Client: Which surface of the target does this minibinder cover?

Consultant: A patch of loops and an adjoining helix on acylphosphatase from Negativicutes. All structures and outcomes here are computed predictions about the interface, not measurements.

Client: The target sequence is MKRLFAQAYGRVQGVGFRYFVQSAAKKYGLSGWVKNMSDGSVTMEVQGDAPKLDSLFAEIKKGNVFIKVARIDTKSINIVDGDNGFDIKY

The starting binder, our first incumbent, is SLFTRRDRRILVRILKSIGRNFGIPVPPDFDNASDDEIDAFANRALEKLDQLAKKGVQKPYFDAVIKLLEAVDQSPPGSPERKKALDKALNLVQ

Predicted starting complex, target first:
């Protein structure tokens, strides 16, 4: 189990990206949150099993017809004990 | 008019973002659009969003935007319900 902080850049705001991330995180049993930033980027923290985290970020990098991730920076951070669910923050 | 000044300004921002992001031509000078012009564009936006939702790409997202725009249409001008729906819709599309 590990936790990642990530920041995504590109066509990631106003195109349903936060819903996309939340849906994928739920599918893979991952916990954390995702938030739009004022600079046009999207930040998130995601926690769970390493193979499931890999699957989530593979989906994020693939995107879809509206979601175009130009760059995503990731950093390992400390696990949050008792973390549950995946929330969209405002 | 059918909108308070604040509600109109926010709705115009929502509609412009939808047009820009999902390929619906925004009429020129839309910041000064009449209520009829706003209503006409909102109907085109709803039609396009419904088409996108039916194609299945990001259906929950497009359904959420549609529901919020319908809540705006069905709520009284200046009501707390309309303000809440507008604020949520703006957050989803900007």
């Amino acid at each position: 189990m590990k936790r990642l902080f990530a920041q995504a850049y590109g066509r990631v705001q106003g195109v349903g990206f936060r819903y996309f991330v939340q849906s994928a995180a739920k599918k893979y049993g991952l916990s954390g949150w995702v938030k739009n930033m004022s600079d046009g980027s999207v930040t998130m923290e995601v926690q769970g099993d390493a193979p499931k985290l890999d699957s989530l970020f593979a989906e994020i990098k693939k995107g879809n017809v509206f979601i175009k991730v130009a760059r995503i920076d990731t950093k390992s951070i400390n696990i949050v004990d008792g973390d549950n669910g995946f929330d969209i923050k405002y | 008019s059918l909108f308070t000044r604040r509600d109109r300004r926010i709705l115009v921002r929502i509609l412009k973002s939808i047009g820009r992001n999902f390929g619906i031509p925004v009429p020129p000078d839309f910041d000064n659009a009449s209520d009829d012009e706003i209503d006409a564009f909102a109907n085109r936006a709803l039609e396009k969003l419904d088409q996108l939702a039916k194609k299945g790409v990001q259906k929950p997202y497009f359904d959420a935007v549609i529901k919020l725009l319908e809540a705006v249409d069905q709520s009284p001008p200046g009501s707390p319900e309309r303000k809440k729906a507008l604020d949520k819709a703006l957050n989803l599309v900007q």

Do Q to I at position 58, P to I at 60 and Y to V at 61 favour binding?

Consultant: They strongly disfavour predicted binding, leaving no reliable pose. The binder's loop residue Q58 and helix 3 residue Y61 normally hydrogen-bond to the backbone of target V15 and G14, respectively. Aliphatic side chains cannot, though no replacement is isolated here.

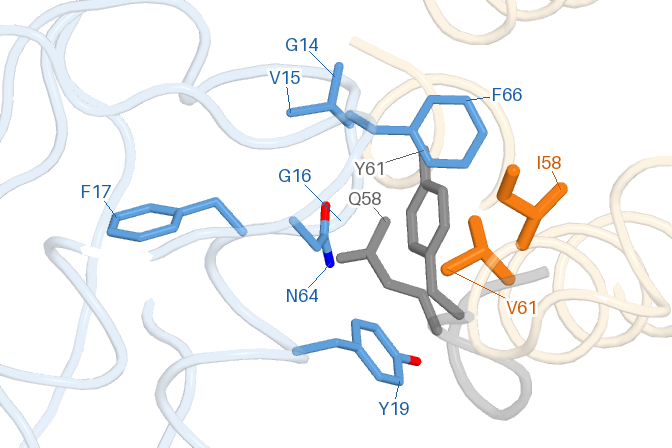
Q to I at 58 and Y to V at 61 are overlaid on the earlier pose near target G14 and V15, with old side chains gray, new ones orange and target residues blue. Only one of the repeated predictions is pictured each time, with dashes for its possible hydrogen bonds; the text counts only contacts that most of the models share.

Client: How does L to N at position 52, in helix 2, affect recognition?

Consultant: Predicted recognition suffers, and the binder's placement becomes uncertain. Its L52 rests against target F66, a ring that polar asparagine probably suits less well.

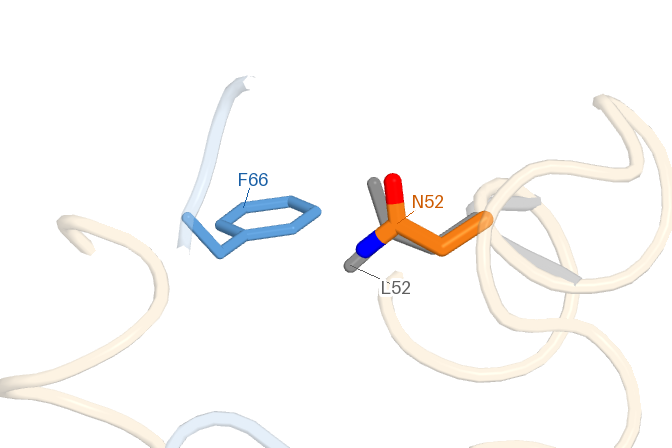
L to N at 52 is overlaid on the earlier pose beside target F66.

Client: Does F to G at position 62, in helix 3, raise, lower or preserve binding?

Consultant: It lowers predicted binding sharply, with no dependable pose. Glycine removes the ring that meets target F66 and may also loosen the helix.

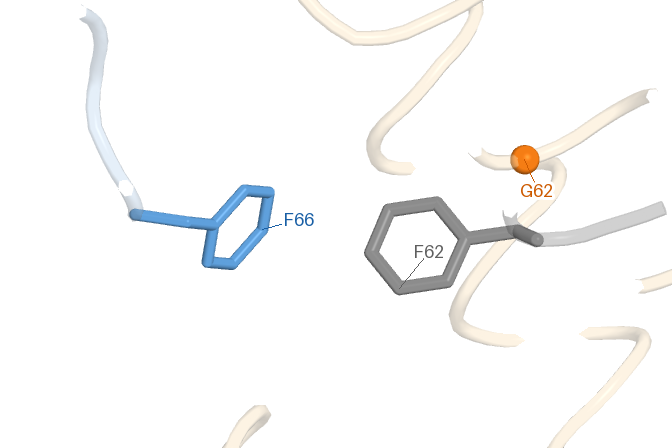
F to G at 62 appears beside target F66.

Client: Do Y to F at position 61 and N to D at 91, in helix 4, bring stronger binding than the incumbent's?

Consultant: Yes, stronger binding is predicted, and both carry forward. Binder F61 loses the hydrogen bond to target G14 but still covers V15, G16 and Y19. Binder D91 keeps its backbone hydrogen bond to target R18 and its contact with Y90, while its side chain now forms a salt bridge with R18. That charge pairing plausibly helps, but the trial cannot separate the replacements.

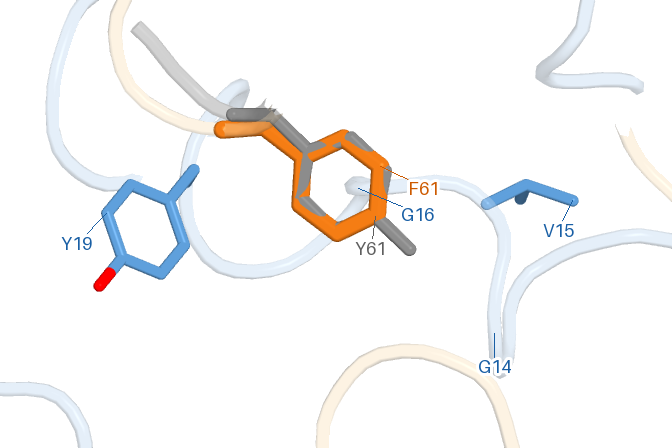
Y to F at 61 appears with target G14, V15, G16 and Y19.

Client: How would binding shift with F to I at position 22, V to I at 57 and L to F at 92?

Consultant: It is predicted to weaken greatly, without a settled pose. In the incumbent, helix 1's F22 touches target V15 and F66, loop residue V57 touches F66, and helix 4's L92 touches target Y19. All stay hydrophobic, so shape may matter.

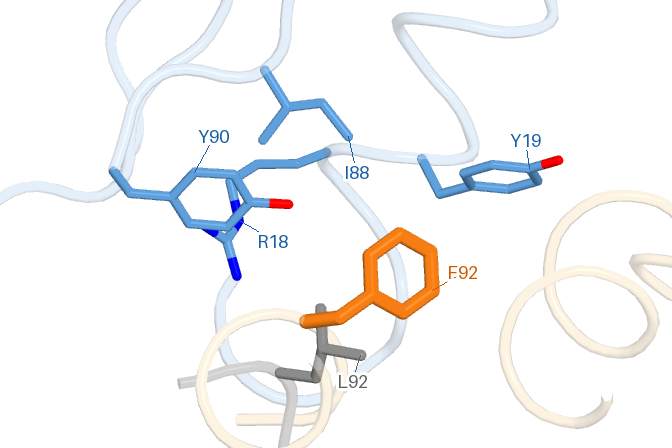
L to F at 92 appears near target R18, Y19 and Y90.

Client: Are D to L at position 91 and V to T at 93 favourable?

Consultant: They disfavour predicted binding. Leucine keeps the backbone bond to target R18 but loses the salt bridge, a likely cost. Binder T93, like valine, only grazes target G14. Elsewhere, binder P60 gains contact with target Y19 and binder Q94 with target N36, while binder Q58 loses its packing against target G16.

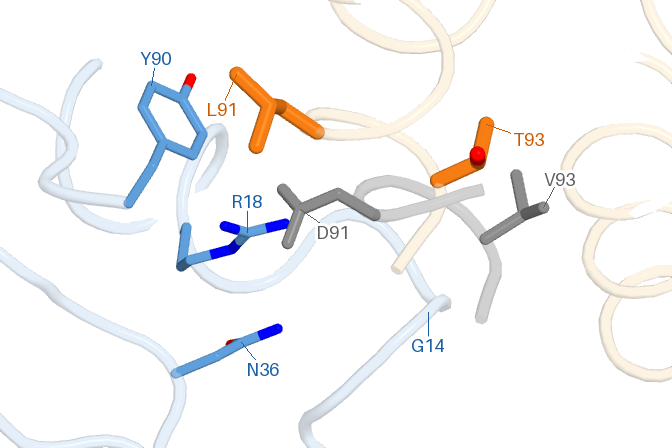
D to L at 91 and V to T at 93 appear with target G14 and R18.

Client: What happens to recognition with N to S at position 21, in helix 1?

Consultant: Predicted recognition suffers badly. The backbone bond to target R11 survives, but the hydrogen bond to target G14 and the contact with V15 vanish. Serine is probably too short to reach them.

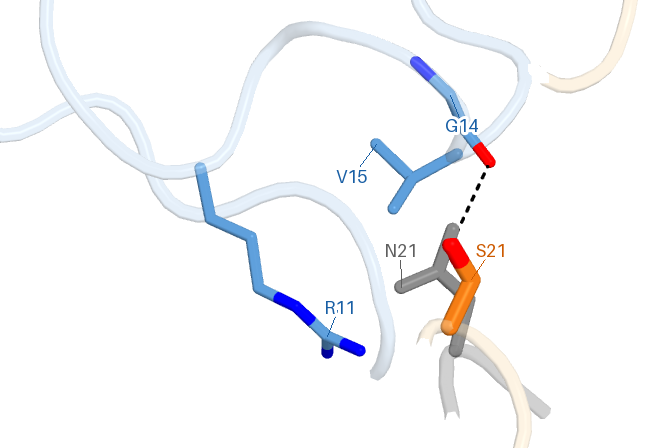
N to S at 21 appears with target R11, G14 and V15.

Client: Do Q to P at position 58, F to L at 62 and L to F at 92 raise or lower binding?

Consultant: They lower predicted binding greatly, and no convincing pose emerges. Proline lacks glutamine's amide for bonding to target V15, while the other replacements reshape side chains facing target F66 and Y19. Any could be responsible.

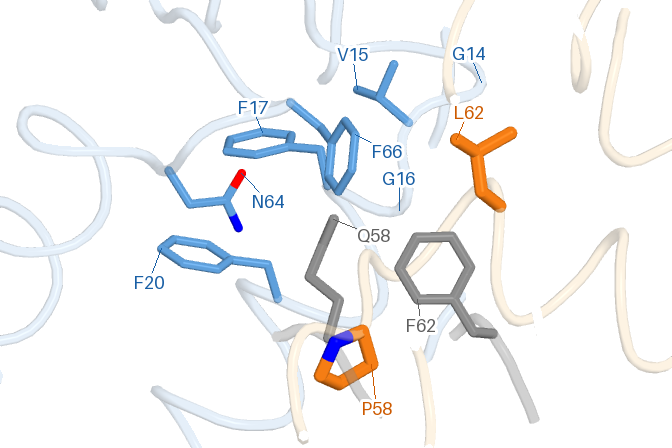
Q to P at 58 and F to L at 62 are overlaid on the earlier pose near target V15 and F66.

Client: Does V to S at position 93 strengthen binding?

Consultant: No, predicted binding weakens greatly and the pose becomes uncertain. The valine hardly reaches target G14, so contacts don't explain this. Perhaps it supports the end of the binder's helix 4.

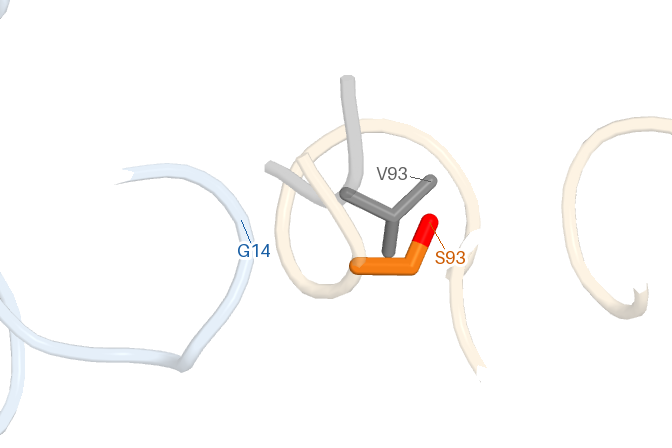
V to S at 93 appears beside target G14.

Client: How would binding respond to Q to E at position 58 and F to L at 61?

Consultant: It is expected to weaken severely, with no reliable placement. Glutamate cannot donate glutamine's hydrogen bond to target V15, and leucine offers no flat ring to target G16 and Y19. Either could hurt.

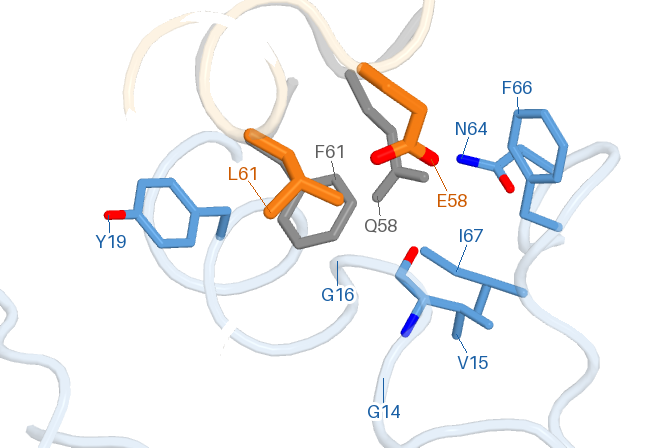
Q to E at 58 and F to L at 61 are overlaid on the earlier pose near target V15, G16 and Y19.

Client: Do A to V at position 64, D to E at 91 and L to Y at 92 favour binding?

Consultant: They heavily disfavour predicted binding, leaving the pose unresolved. Binder A64, in helix 3, and L92 both touch target Y19, so larger residues may crowd it. Glutamate keeps the charge facing target R18 but adds length.

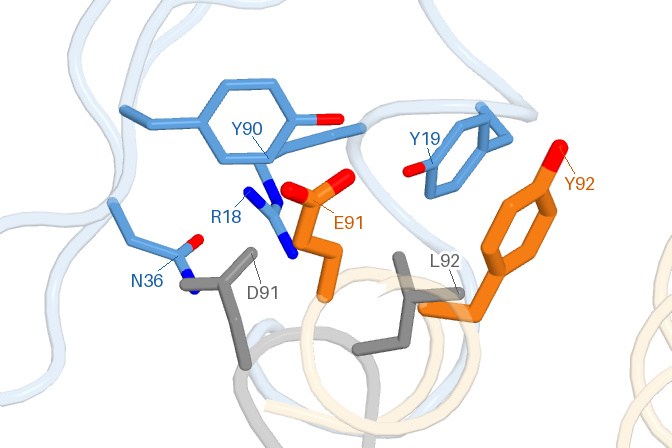
D to E at 91 and L to Y at 92 appear with target R18 and Y19.

Client: How do P to I at position 60 and V to P at 93 affect recognition?

Consultant: Predicted recognition suffers greatly, without a trustworthy pose. Both original residues merely brush the target, so contacts explain little. Proline might disrupt the binder's helix 4.

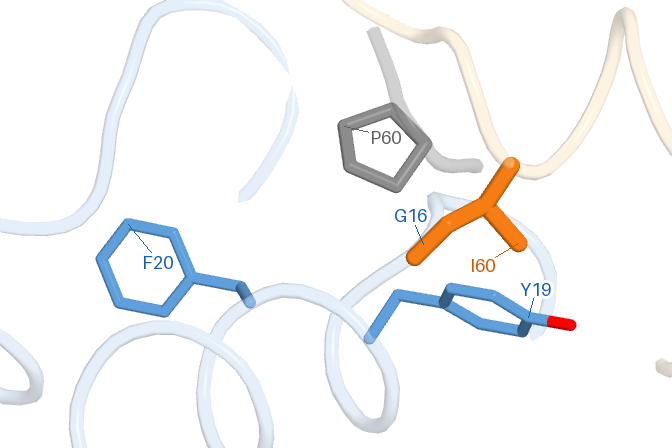
P to I at 60 is overlaid on the earlier pose near target Y19.

Client: Is binding raised, lowered or preserved by P to V at position 60 and L to I at 92?

Consultant: Predicted binding is lowered. Binder V60 gains contact with target Y19, but I92 loses it and only skims target R18. That loss may outweigh the gain, although the binder also gains contacts with target N64 and N36 and loses one with G16.

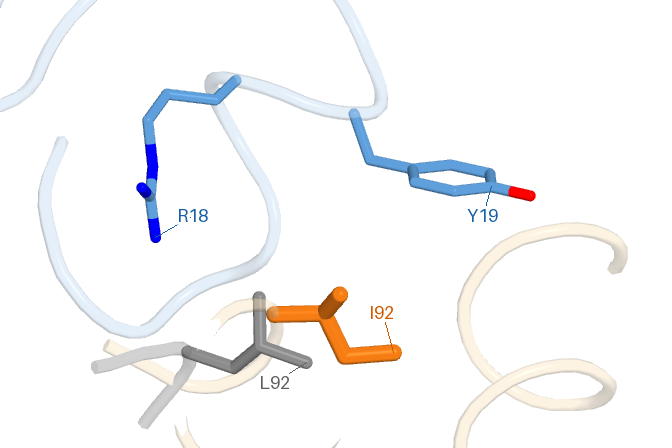
L to I at 92 appears with target R18 and Y19.

Client: Do V to G at position 57, P to M at 60 and A to L at 89 give stronger binding?

Consultant: Yes, modelled binding strengthens, making this the incumbent. Binder M60, in helix 3, lies against target Y19, which proline scarcely reaches. Binder G57 gives up target F66, binder Q58 stops packing against target G16, and helix 4's L89 makes no lasting target contact. Flexible methionine may suit the tyrosine ring, but its share is unknown.

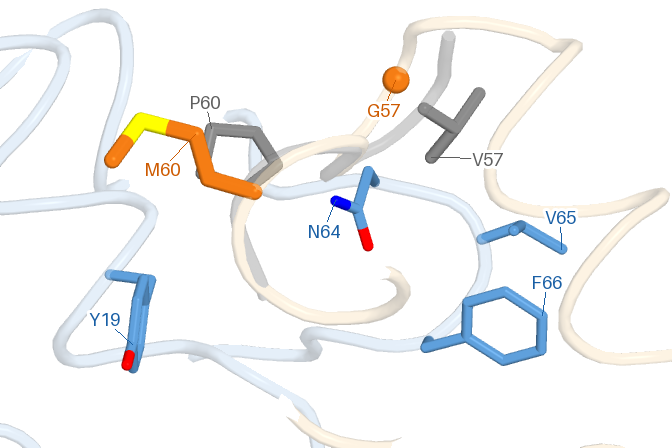
V to G at 57 and P to M at 60 appear with target Y19 and F66.

Client: How would binding shift with M to P at position 60, F to Q at 61 and D to N at 91?

Consultant: It is predicted to weaken drastically, with no clear pose. The replacements remove the methionine and ring that meet target Y19, plus the charge paired with target R18. Each may contribute.

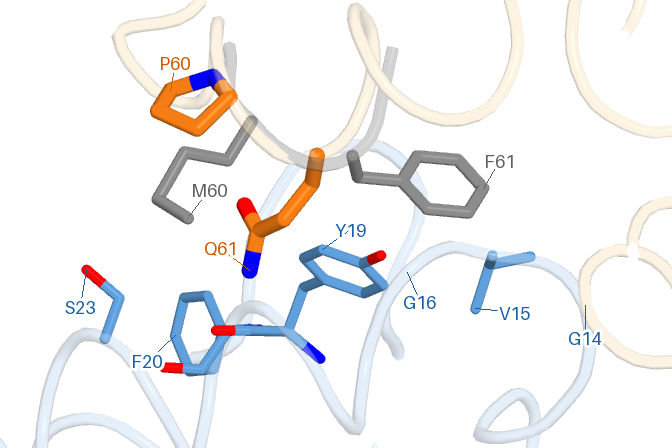
M to P at 60 and F to Q at 61 are overlaid on the earlier pose near target V15 and Y19.

Client: Do M to R at position 60 and D to A at 91 favour or disfavour binding?

Consultant: They disfavour predicted binding. Arginine still touches target Y19 and adds hydrogen bonds to target Q22 and S23. Alanine retains the backbone bond to target R18 but forfeits the salt bridge, possibly the larger effect.

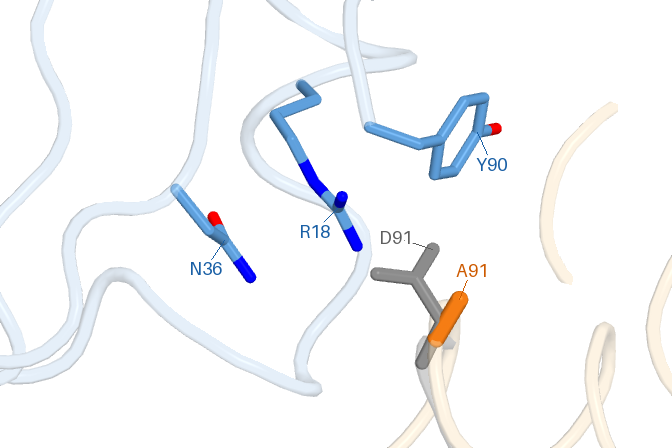
D to A at 91 appears with target R18, N36 and Y90.

Client: What does F to I at position 62 do to recognition?

Consultant: Predicted recognition suffers severely, and the placement is doubtful. Since glycine also fares poorly here, hydrophobicity alone seems insufficient, and target F66 probably prefers an aromatic partner at this position.

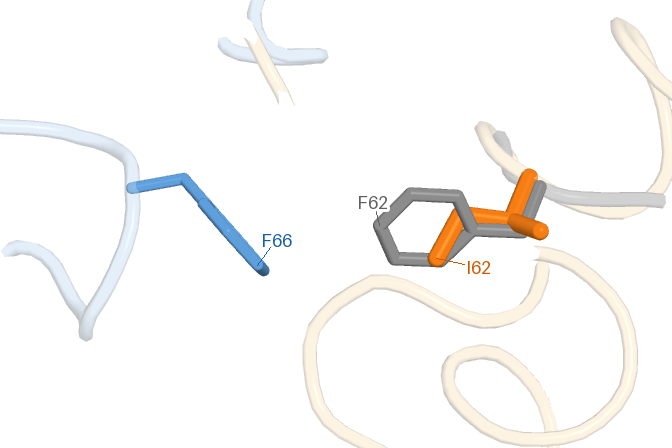
F to I at 62 appears beside target F66.

Client: Does A to K at position 42, in helix 2, raise, lower or preserve binding?

Consultant: It raises predicted binding and is kept. Neither residue makes steady contact with the target, so the contacts don't explain the gain.

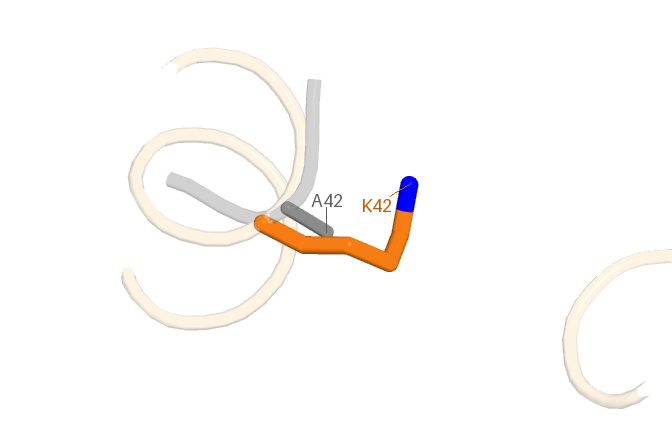
A to K at 42 appears with no target residue close enough to draw.

Client: Which design is best overall?

Consultant: The one carrying K42, G57, M60, F61, L89 and D91, predicted to bind far better than the start: SLFTRRDRRILVRILKSIGRNFGIPVPPDFDNASDDEIDAFKNRALEKLDQLAKKGGQKMFFDAVIKLLEAVDQSPPGSPERKKALDKLLDLVQ

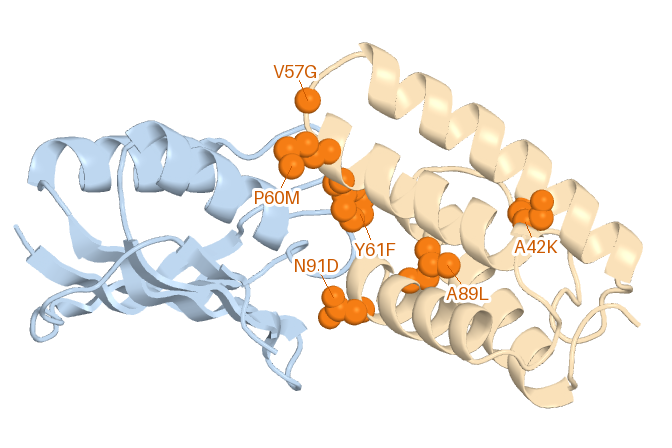
The final complex shows the target pale blue, the binder pale orange and the changed side chains as orange spheres.

Client: What does this target want from a binder?

Consultant: The predictions favour amides at binder positions 21 and 58, hydrogen-bonding to the target's G14 to G16 backbone, which binder Q94 also meets through its own backbone. They favour hydrophobic F22, L52 and F62 around target F66, a ring at 61 over target V15, G16 and Y19, and leucine at 92 against Y19. Aspartate at 91 complements target R18, and methionine at 60 appears compatible.

They argue against shortening binder N21, losing the ring at 62, or placing asparagine at 52 or serine at 93. More tentatively, because those replacements come in groups, they discourage removing the charge at 91 or adding bulk at 64 and 92.